The target was the bacterial large ribosomal subunit protein uL18.

Target sequence: MATARDRKRKKIRAKISGTSTRPRLSVFKSNTAIYAQLIDDEKASTLVSASGSDAGKVGQEIAKKAIAKKINKIVFDRGGYIYTGKILALAEGARKAGLKF

Starting antibody Fv, numbered sequentially along each chain: VH: QVQLQQWGAGLLKPSETLSLTCAVYGGSRGIIVISWIRQPPGKGLEWIGEIFNNGFPTYNPSLKSRVTISVDTSKNQFSLKLSSVTAADTAVYYCARLSKDGNGTFWENWGQGTLVTVSS VL: DVVMTQSPLSLPVTPGEPASISCRSSQSLLGEDGYYSLDWYLQKPGQSPQLLIYLVSNRASGVPDRFSGSGSGTDFTLKISRVEAEDVGVYYCMQGVGGQYTFGQGTKVEIK

Structure prediction before any mutation:
Amino acid sequence: MATARDRKRKKIRAKISGTSTRPRLSVFKSNTAIYAQLIDDEKASTLVSASGSDAGKVGQEIAKKAIAKKINKIVFDRGGYIYTGKILALAEGARKAGLKF
Amino acid sequence: QVQLQQWGAGLLKPSETLSLTCAVYGGSRGIIVISWIRQPPGKGLEWIGEIFNNGFPTYNPSLKSRVTISVDTSKNQFSLKLSSVTAADTAVYYCARLSKDGNGTFWENWGQGTLVTVSS
Amino acid sequence: DVVMTQSPLSLPVTPGEPASISCRSSQSLLGEDGYYSLDWYLQKPGQSPQLLIYLVSNRASGVPDRFSGSGSGTDFTLKISRVEAEDVGVYYCMQGVGGQYTFGQGTKVEIK
Repeated sequence: MATARDRKRKKIRAKISGTSTRPRLSVFKSNTAIYAQLIDDEKASTLVSASGSDAGKVGQEIAKKAIAKKINKIVFDRGGYIYTGKILALAEGARKAGLKF
Repeated sequence: QVQLQQWGAGLLKPSETLSLTCAVYGGSRGIIVISWIRQPPGKGLEWIGEIFNNGFPTYNPSLKSRVTISVDTSKNQFSLKLSSVTAADTAVYYCARLSKDGNGTFWENWGQGTLVTVSS
Repeated sequence: DVVMTQSPLSLPVTPGEPASISCRSSQSLLGEDGYYSLDWYLQKPGQSPQLLIYLVSNRASGVPDRFSGSGSGTDFTLKISRVEAEDVGVYYCMQGVGGQYTFGQGTKVEIK
């Protein structure tokens, strides 16, 4: 059975869902890099992804890839992270490059 | 519940390429980050690198020239290759999944370990 | 590179008594987000490592409250308030600052 932490994570994700036209921007921060993907939860598929050490550039890159696929609206899933630091930088990079959320 | 299973050849000759696979079962959809970590017999732990399940690896600088970490995204199977092995590469090799809680990032799930011995 | 130094390297203990393990880093472990990136792992005999403590003082799920972590800057401590026989194994501190992960040498805890 999942731990209490795992249950909390599942609960958060259940409230946030993406589609092919408004996918979910999912982020993960490790100590070496920040990872991002746009997910269509209805099809259980990843539409685009980006990663790197510079969160602002990762945000710009994923936005550029999304726009190339005619996606400009997304649902941002902070994944339980506090909206500061690298998470904020990624989100601002994506917005500056044209994603709406 | 997340489980990691590893396999690969355990006995190598010098100059061969180490090749191990880690399969991830269960757990959450979305981002999966797998690290490879090794432990020489009777010694401590050394991080080798990590990979995002859509194919973006990062590596320990000390091993970067010899290491390739990759993923088969359709099967959630993650591979470690280490070229030009020597006796110094003899170790138990682990795969481990990174998880998070708040701003904490840590290896929550570990594979069973695979002893790789490089003959002298 | 960040060098992680544990002491003692060997810690024989008597069940029921407290134990303390020190971990020092060659530089501050304070990350850009204001958190110290210092974790503790336990490797019991014949097993894979398991998480005990993350971000200095947060116990992982299922970890008994006899385990506690503290510290700041470059000096960190893991304490076991009352050692039990199941606590034997090798304890590692680990830092995640500077774009890679580095472990201490390990502290072997064993019953006297």

All structures and binding effects described here were computed rather than measured.

## Design 1

Heavy-chain F106G + light-chain D33F + light-chain A60P left the antibody a weaker predicted binder. Light-chain Asp33 (CDR-L1) had formed a salt bridge with target Lys29, which phenylalanine cannot make. Heavy-chain Phe106 had only grazed target Arg5, and light-chain Ala60 had no consistent contact. The variant could not be placed reliably on the target, so the cause remained unresolved.

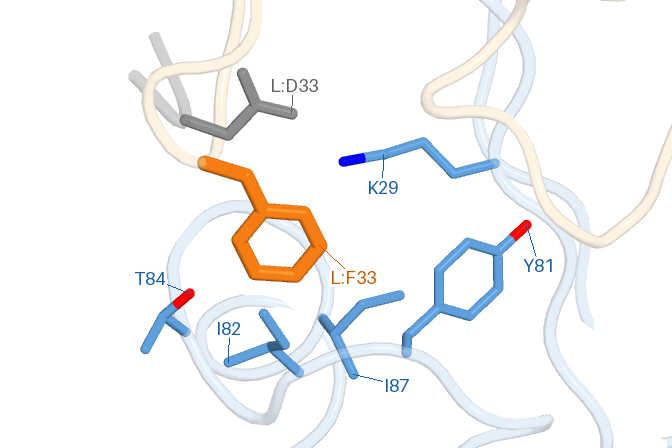
Light-chain D33F overlaid on the parent pose near target Lys29 and Tyr81, with the old side chain gray, the new one orange and target residues blue. The close-ups each come from a single predicted structure, whose polar contacts are dashed; the discussion ignores those that don't recur across predictions.

## Design 2

With light-chain A60F, affinity was expected to stay about the same. Neither residue at this CDR-L2 position engaged the target consistently. Elsewhere, heavy-chain Arg29 gained a salt bridge with target Asp41 but approached the like-charged target Arg24. The mutation was not kept.

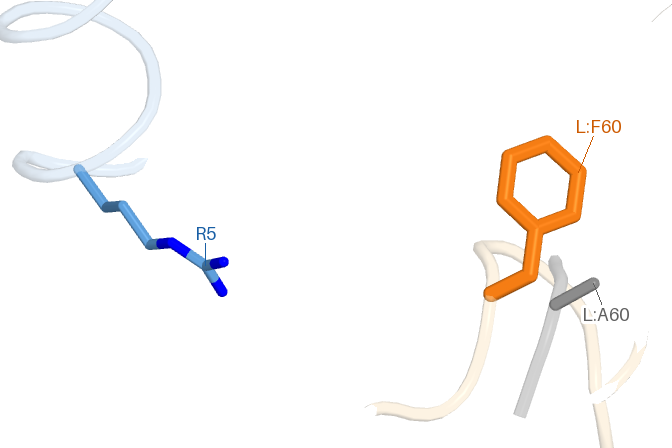
Light-chain A60F with target Arg5.

## Design 3

The heavy-chain K100H variant was predicted to bind more tightly and became the parent sequence. In CDR-H3, lysine had packed against target Phe28 and Tyr81 and hydrogen-bonded to the target Gly79 backbone. Histidine kept both aromatic contacts and bonded through its own backbone to target Arg5, while heavy-chain Phe52 lost contact with target Gln37. A compact ring may suit this aromatic patch better than a long, charged chain.

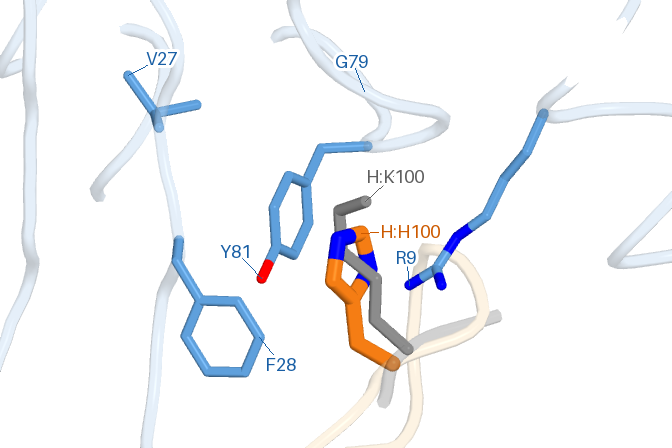
Heavy-chain K100H with target Arg9, Phe28, Gly79 and Tyr81.

## Design 4

Heavy-chain R29F made the antibody a stronger predicted binder and was carried forward. Arginine at this CDR-H1 position had rested against target Ala44 alone, whereas phenylalanine also reached target Ile39 and Ser45. The ring probably covered this largely nonpolar patch more effectively. Heavy-chain Phe52 also regained contact with target Gln37.

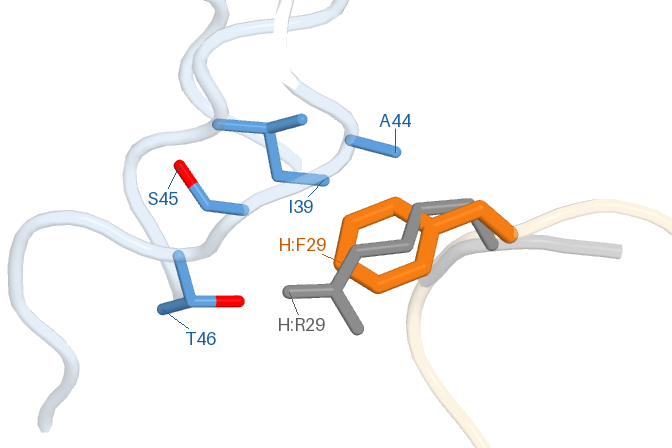
Heavy-chain R29F with target Ile39, Ala44 and Ser45.

## Design 5

After light-chain S37A, computed affinity was essentially unchanged, and the parent sequence was retained. The CDR-L1 serine had only brushed target Asn31 and alanine made no lasting contact, suggesting that the hydroxyl contributed little.

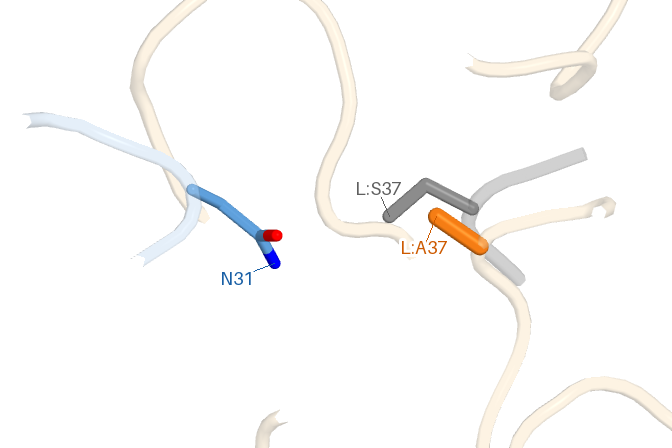
Light-chain S37A with target Asn31.

## Design 6

The heavy-chain L98I + G102L + E108D variant was predicted to bind less tightly than the parent sequence and was dropped. Within CDR-H3, Ile98 kept target Phe28 and added target Ser30, while Leu102 remained peripheral. Heavy-chain Glu108 had formed salt bridges with target Arg5 and Arg9, which the shorter aspartate lost. This was a plausible cause, although no mutation was isolated.

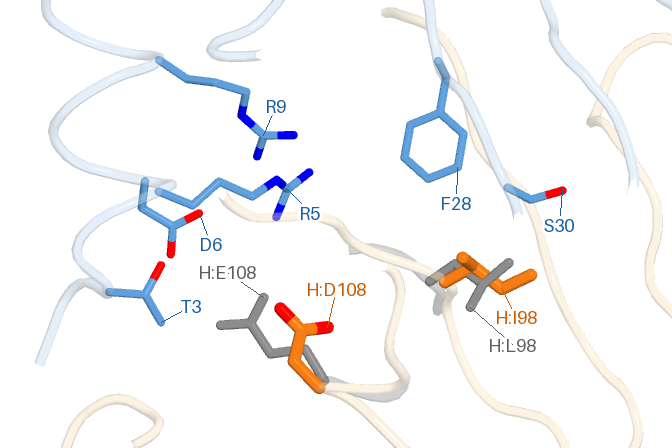
Heavy-chain L98I + E108D with target Arg5, Arg9, Phe28 and Ser30.

## Design 7

Heavy-chain L98Y gave a weaker predicted binder and was rejected. Tyrosine lay against target Phe28 as leucine had, but heavy-chain Asn54 lost its hydrogen bond to target Ser49, and light-chain Tyr101 lost contact with target Thr32. The larger ring may have shifted the surrounding interface.

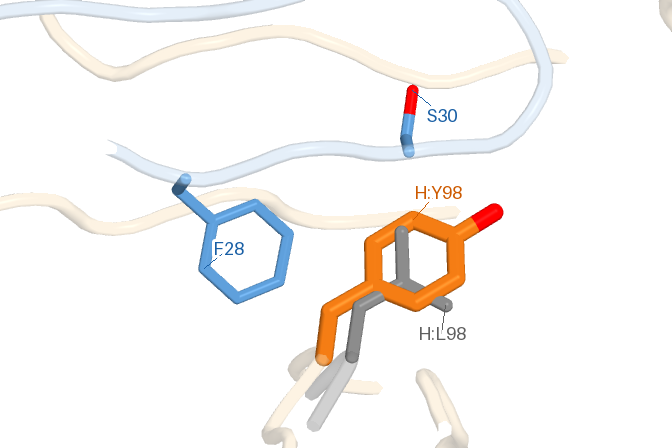
Heavy-chain L98Y with target Phe28 and Ser30.

## Design 8

With heavy-chain F29S + F56L + S99R, affinity was expected to fall sharply, and the parent sequence stood. Heavy-chain Ser29 gave up the packing against target Ile39, Ala44 and Ser45, and Leu56 (CDR-H2) only skimmed target Ser51, where phenylalanine had rested. Heavy-chain position 99 exchanged a hydrogen bond to target Arg9 for a salt bridge with target Asp6. The lost aromatic packing probably outweighed that gain, though the effects were not separated.

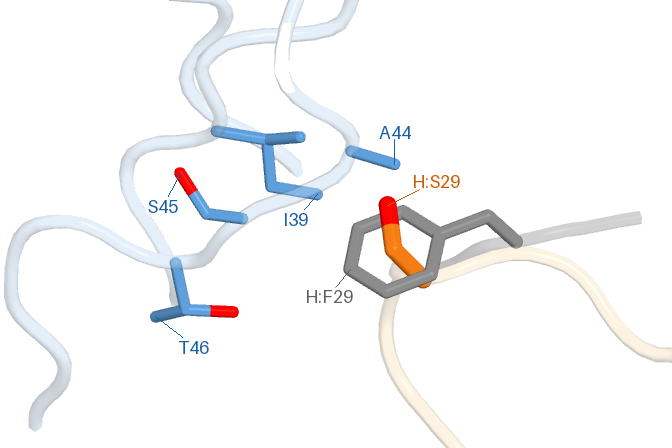
Heavy-chain F29S with target Ile39, Ala44 and Ser45.

## Design 9

The heavy-chain G102P variant was modelled as binding far less tightly and was discarded. Proline settled against target Tyr81, which glycine had scarcely reached. However, heavy-chain His100 lost a hydrogen bond to the target Gly79 backbone, and heavy-chain Asn54 disengaged from target Ser49. Proline's restricted backbone may have distorted CDR-H3.

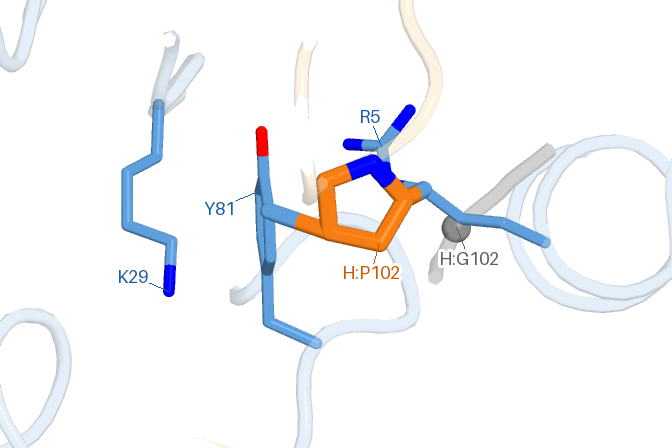
Heavy-chain G102P, with the parent overlaid on the new pose, near target Arg5, Lys29 and Tyr81.

## Design 10

Heavy-chain F52Y + heavy-chain L98R + light-chain G96A produced a weaker predicted binder and were not kept. Heavy-chain Tyr52 (CDR-H2) retained target Tyr35 but traded target Ala36, Gln37 and Ser49 for Phe28 and a hydrogen bond to Ser30. Heavy-chain Glu50 lost its own bond to that serine, and heavy-chain Arg98 left target Phe28 to bond with target Asn31. Light-chain Ala96 preserved its backbone bond to that asparagine. The new polar contacts apparently failed to repay those displaced.

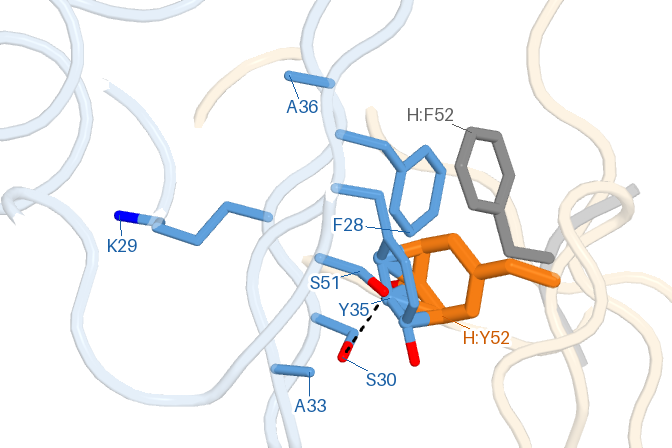
Heavy-chain F52Y with target Phe28, Ser30 and Tyr35.

## Design 11

Following heavy-chain H100R, affinity was predicted to decrease, so histidine stayed. Arginine preserved the contacts with target Phe28, Gly79 and Tyr81 but lacked the backbone hydrogen bond that histidine made to target Arg9 in this parent. As with lysine, a flexible cation may have been unfavorable near the target's basic residues, despite contacts gained elsewhere.

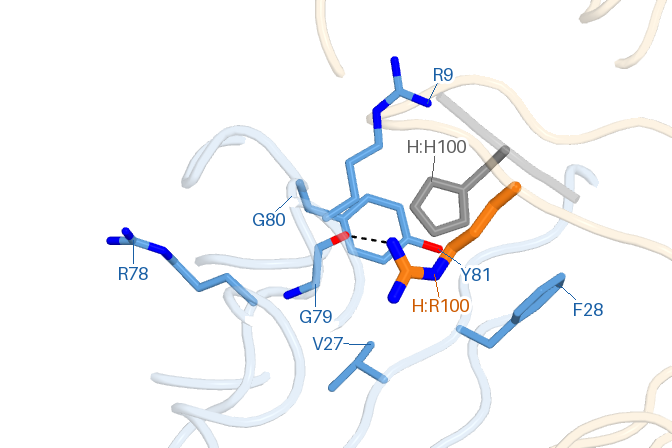
Heavy-chain H100R with target Arg9, Phe28, Gly79 and Tyr81.

## Design 12

The heavy-chain T105N variant was predicted to bind more tightly and became the parent sequence. Threonine at this CDR-H3 position had hydrogen-bonded to the target Lys29 backbone. Asparagine kept that bond, added one to the target Asn31 backbone and lay against target Ser30. Its amide probably reached the exposed polar groups of this loop more readily. Heavy-chain Ile31 and Asn53 also gained hydrogen bonds to target Gln37.

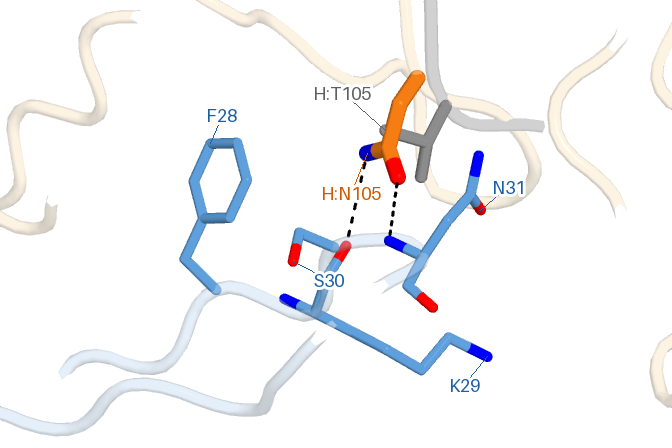
Heavy-chain T105N with target Lys29, Ser30 and Asn31.

## Design 13

Heavy-chain W107F + light-chain D33N + light-chain G96M yielded a stronger predicted binder, and all were carried forward. Light-chain Met96 (CDR-L3) kept the backbone hydrogen bond to target Asn31 and added side-chain packing against it. Heavy-chain position 107 had no consistent contact before or after, and light-chain position 33 lost what was by then a marginal contact with target Lys29. Methionine offered the most visible explanation, but its contribution was not isolated.

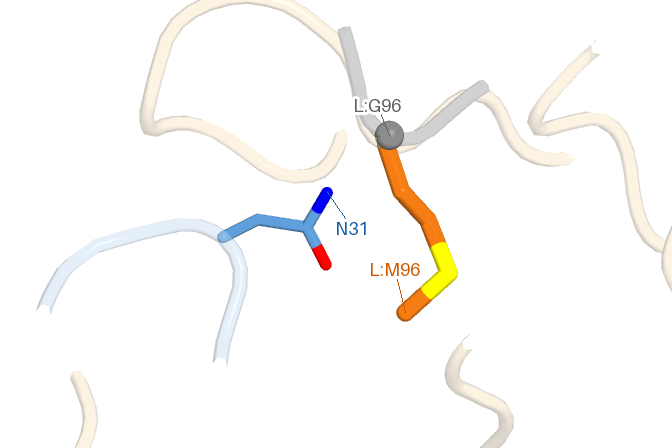
Light-chain G96M with target Asn31.

## Design 14

With heavy-chain G102S, computed affinity dropped steeply, and glycine was retained. Both residues merely grazed target Gly80 and Tyr81, so local contacts did not explain the drop. Elsewhere, light-chain Gly99 lost its backbone hydrogen bond with target Asn31. Together with the proline and leucine variants, this suggested that CDR-H3 needed glycine's conformational freedom.

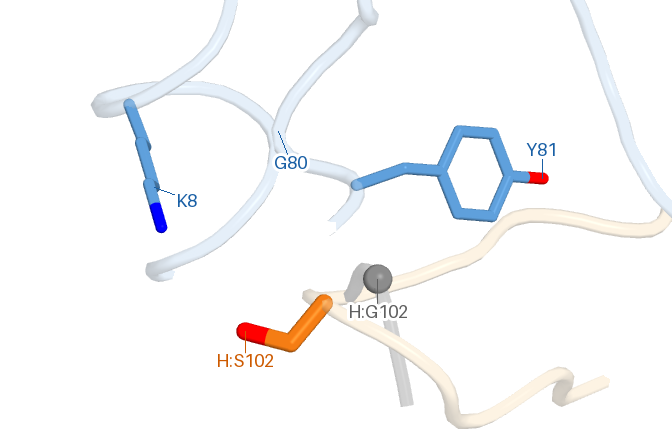
Heavy-chain G102S with target Lys8, Gly80 and Tyr81.

## Design 15

The heavy-chain F56Y + H100K + N105T variant was predicted to bind far less tightly and was rejected. Heavy-chain Tyr56 and Lys100 kept their predecessors' packing partners, but Thr105 lost the hydrogen bonds to target Lys29 and Asn31. Heavy-chain Asn53 and Asn54 also lost their bonds to target Gln37. Reversing two individually favorable mutations probably contributed, while the effect of F56Y remained unknown.

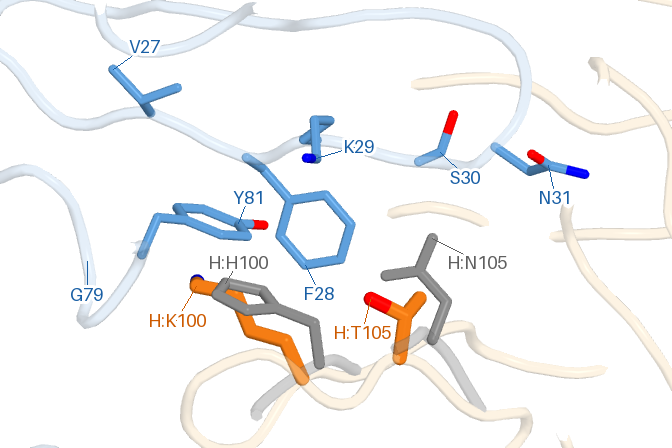
Heavy-chain H100K + N105T with target Phe28, Lys29, Asn31 and Tyr81.

## Final sequence and target preferences

Design 13 was the best overall, with far better predicted binding than the starting antibody and a confidently modelled interface. It carried heavy-chain R29F + K100H + T105N + W107F and light-chain D33N + G96M.

Final sequence: VH: QVQLQQWGAGLLKPSETLSLTCAVYGGSFGIIVISWIRQPPGKGLEWIGEIFNNGFPTYNPSLKSRVTISVDTSKNQFSLKLSSVTAADTAVYYCARLSHDGNGNFFENWGQGTLVTVSS VL: DVVMTQSPLSLPVTPGEPASISCRSSQSLLGENGYYSLDWYLQKPGQSPQLLIYLVSNRASGVPDRFSGSGSGTDFTLKISRVEAEDVGVYYCMQMVGGQYTFGQGTKVEIK

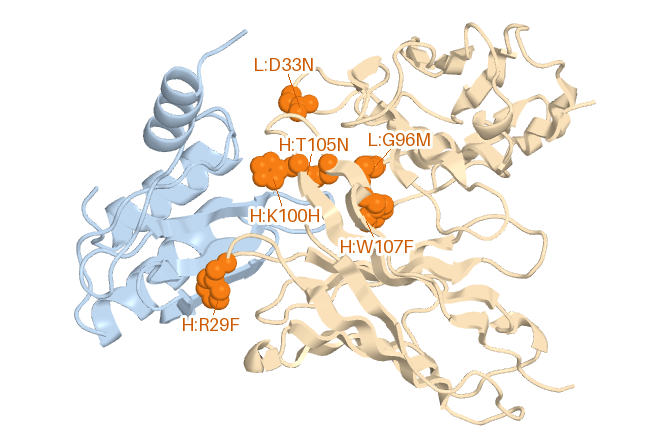
The final complex, with the target pale blue, the antibody pale orange and side chains that differ from the start as orange spheres.

The predictions favored nonpolar and aromatic coverage of the target's strands by the heavy chain: Phe29 on target Ile39 and Ala44, Ile31 and Val33 on target Phe28 and Tyr35, and Phe52 and Phe56 around target Ser51. Against target Phe28, they preferred leucine at heavy-chain position 98 and histidine at 100, the latter also meeting target Tyr81.

Along target residues 29 to 32, they favored hydrogen-bonding side chains at heavy-chain Glu50, Thr58 and Asn105, accompanied by packing from heavy-chain Trp47 and light-chain Met96 and Tyr101. Heavy-chain Asn53 and Asn54 supplied polar partners for target Gln37.

In the heavy chain, the predictions argued against long cationic side chains at 29 and 100, tyrosine at 98 and replacement of Gly102. Less certainly, because they came with other mutations, serine at 29, arginine at 98 and aspartate at 108 were also disfavored.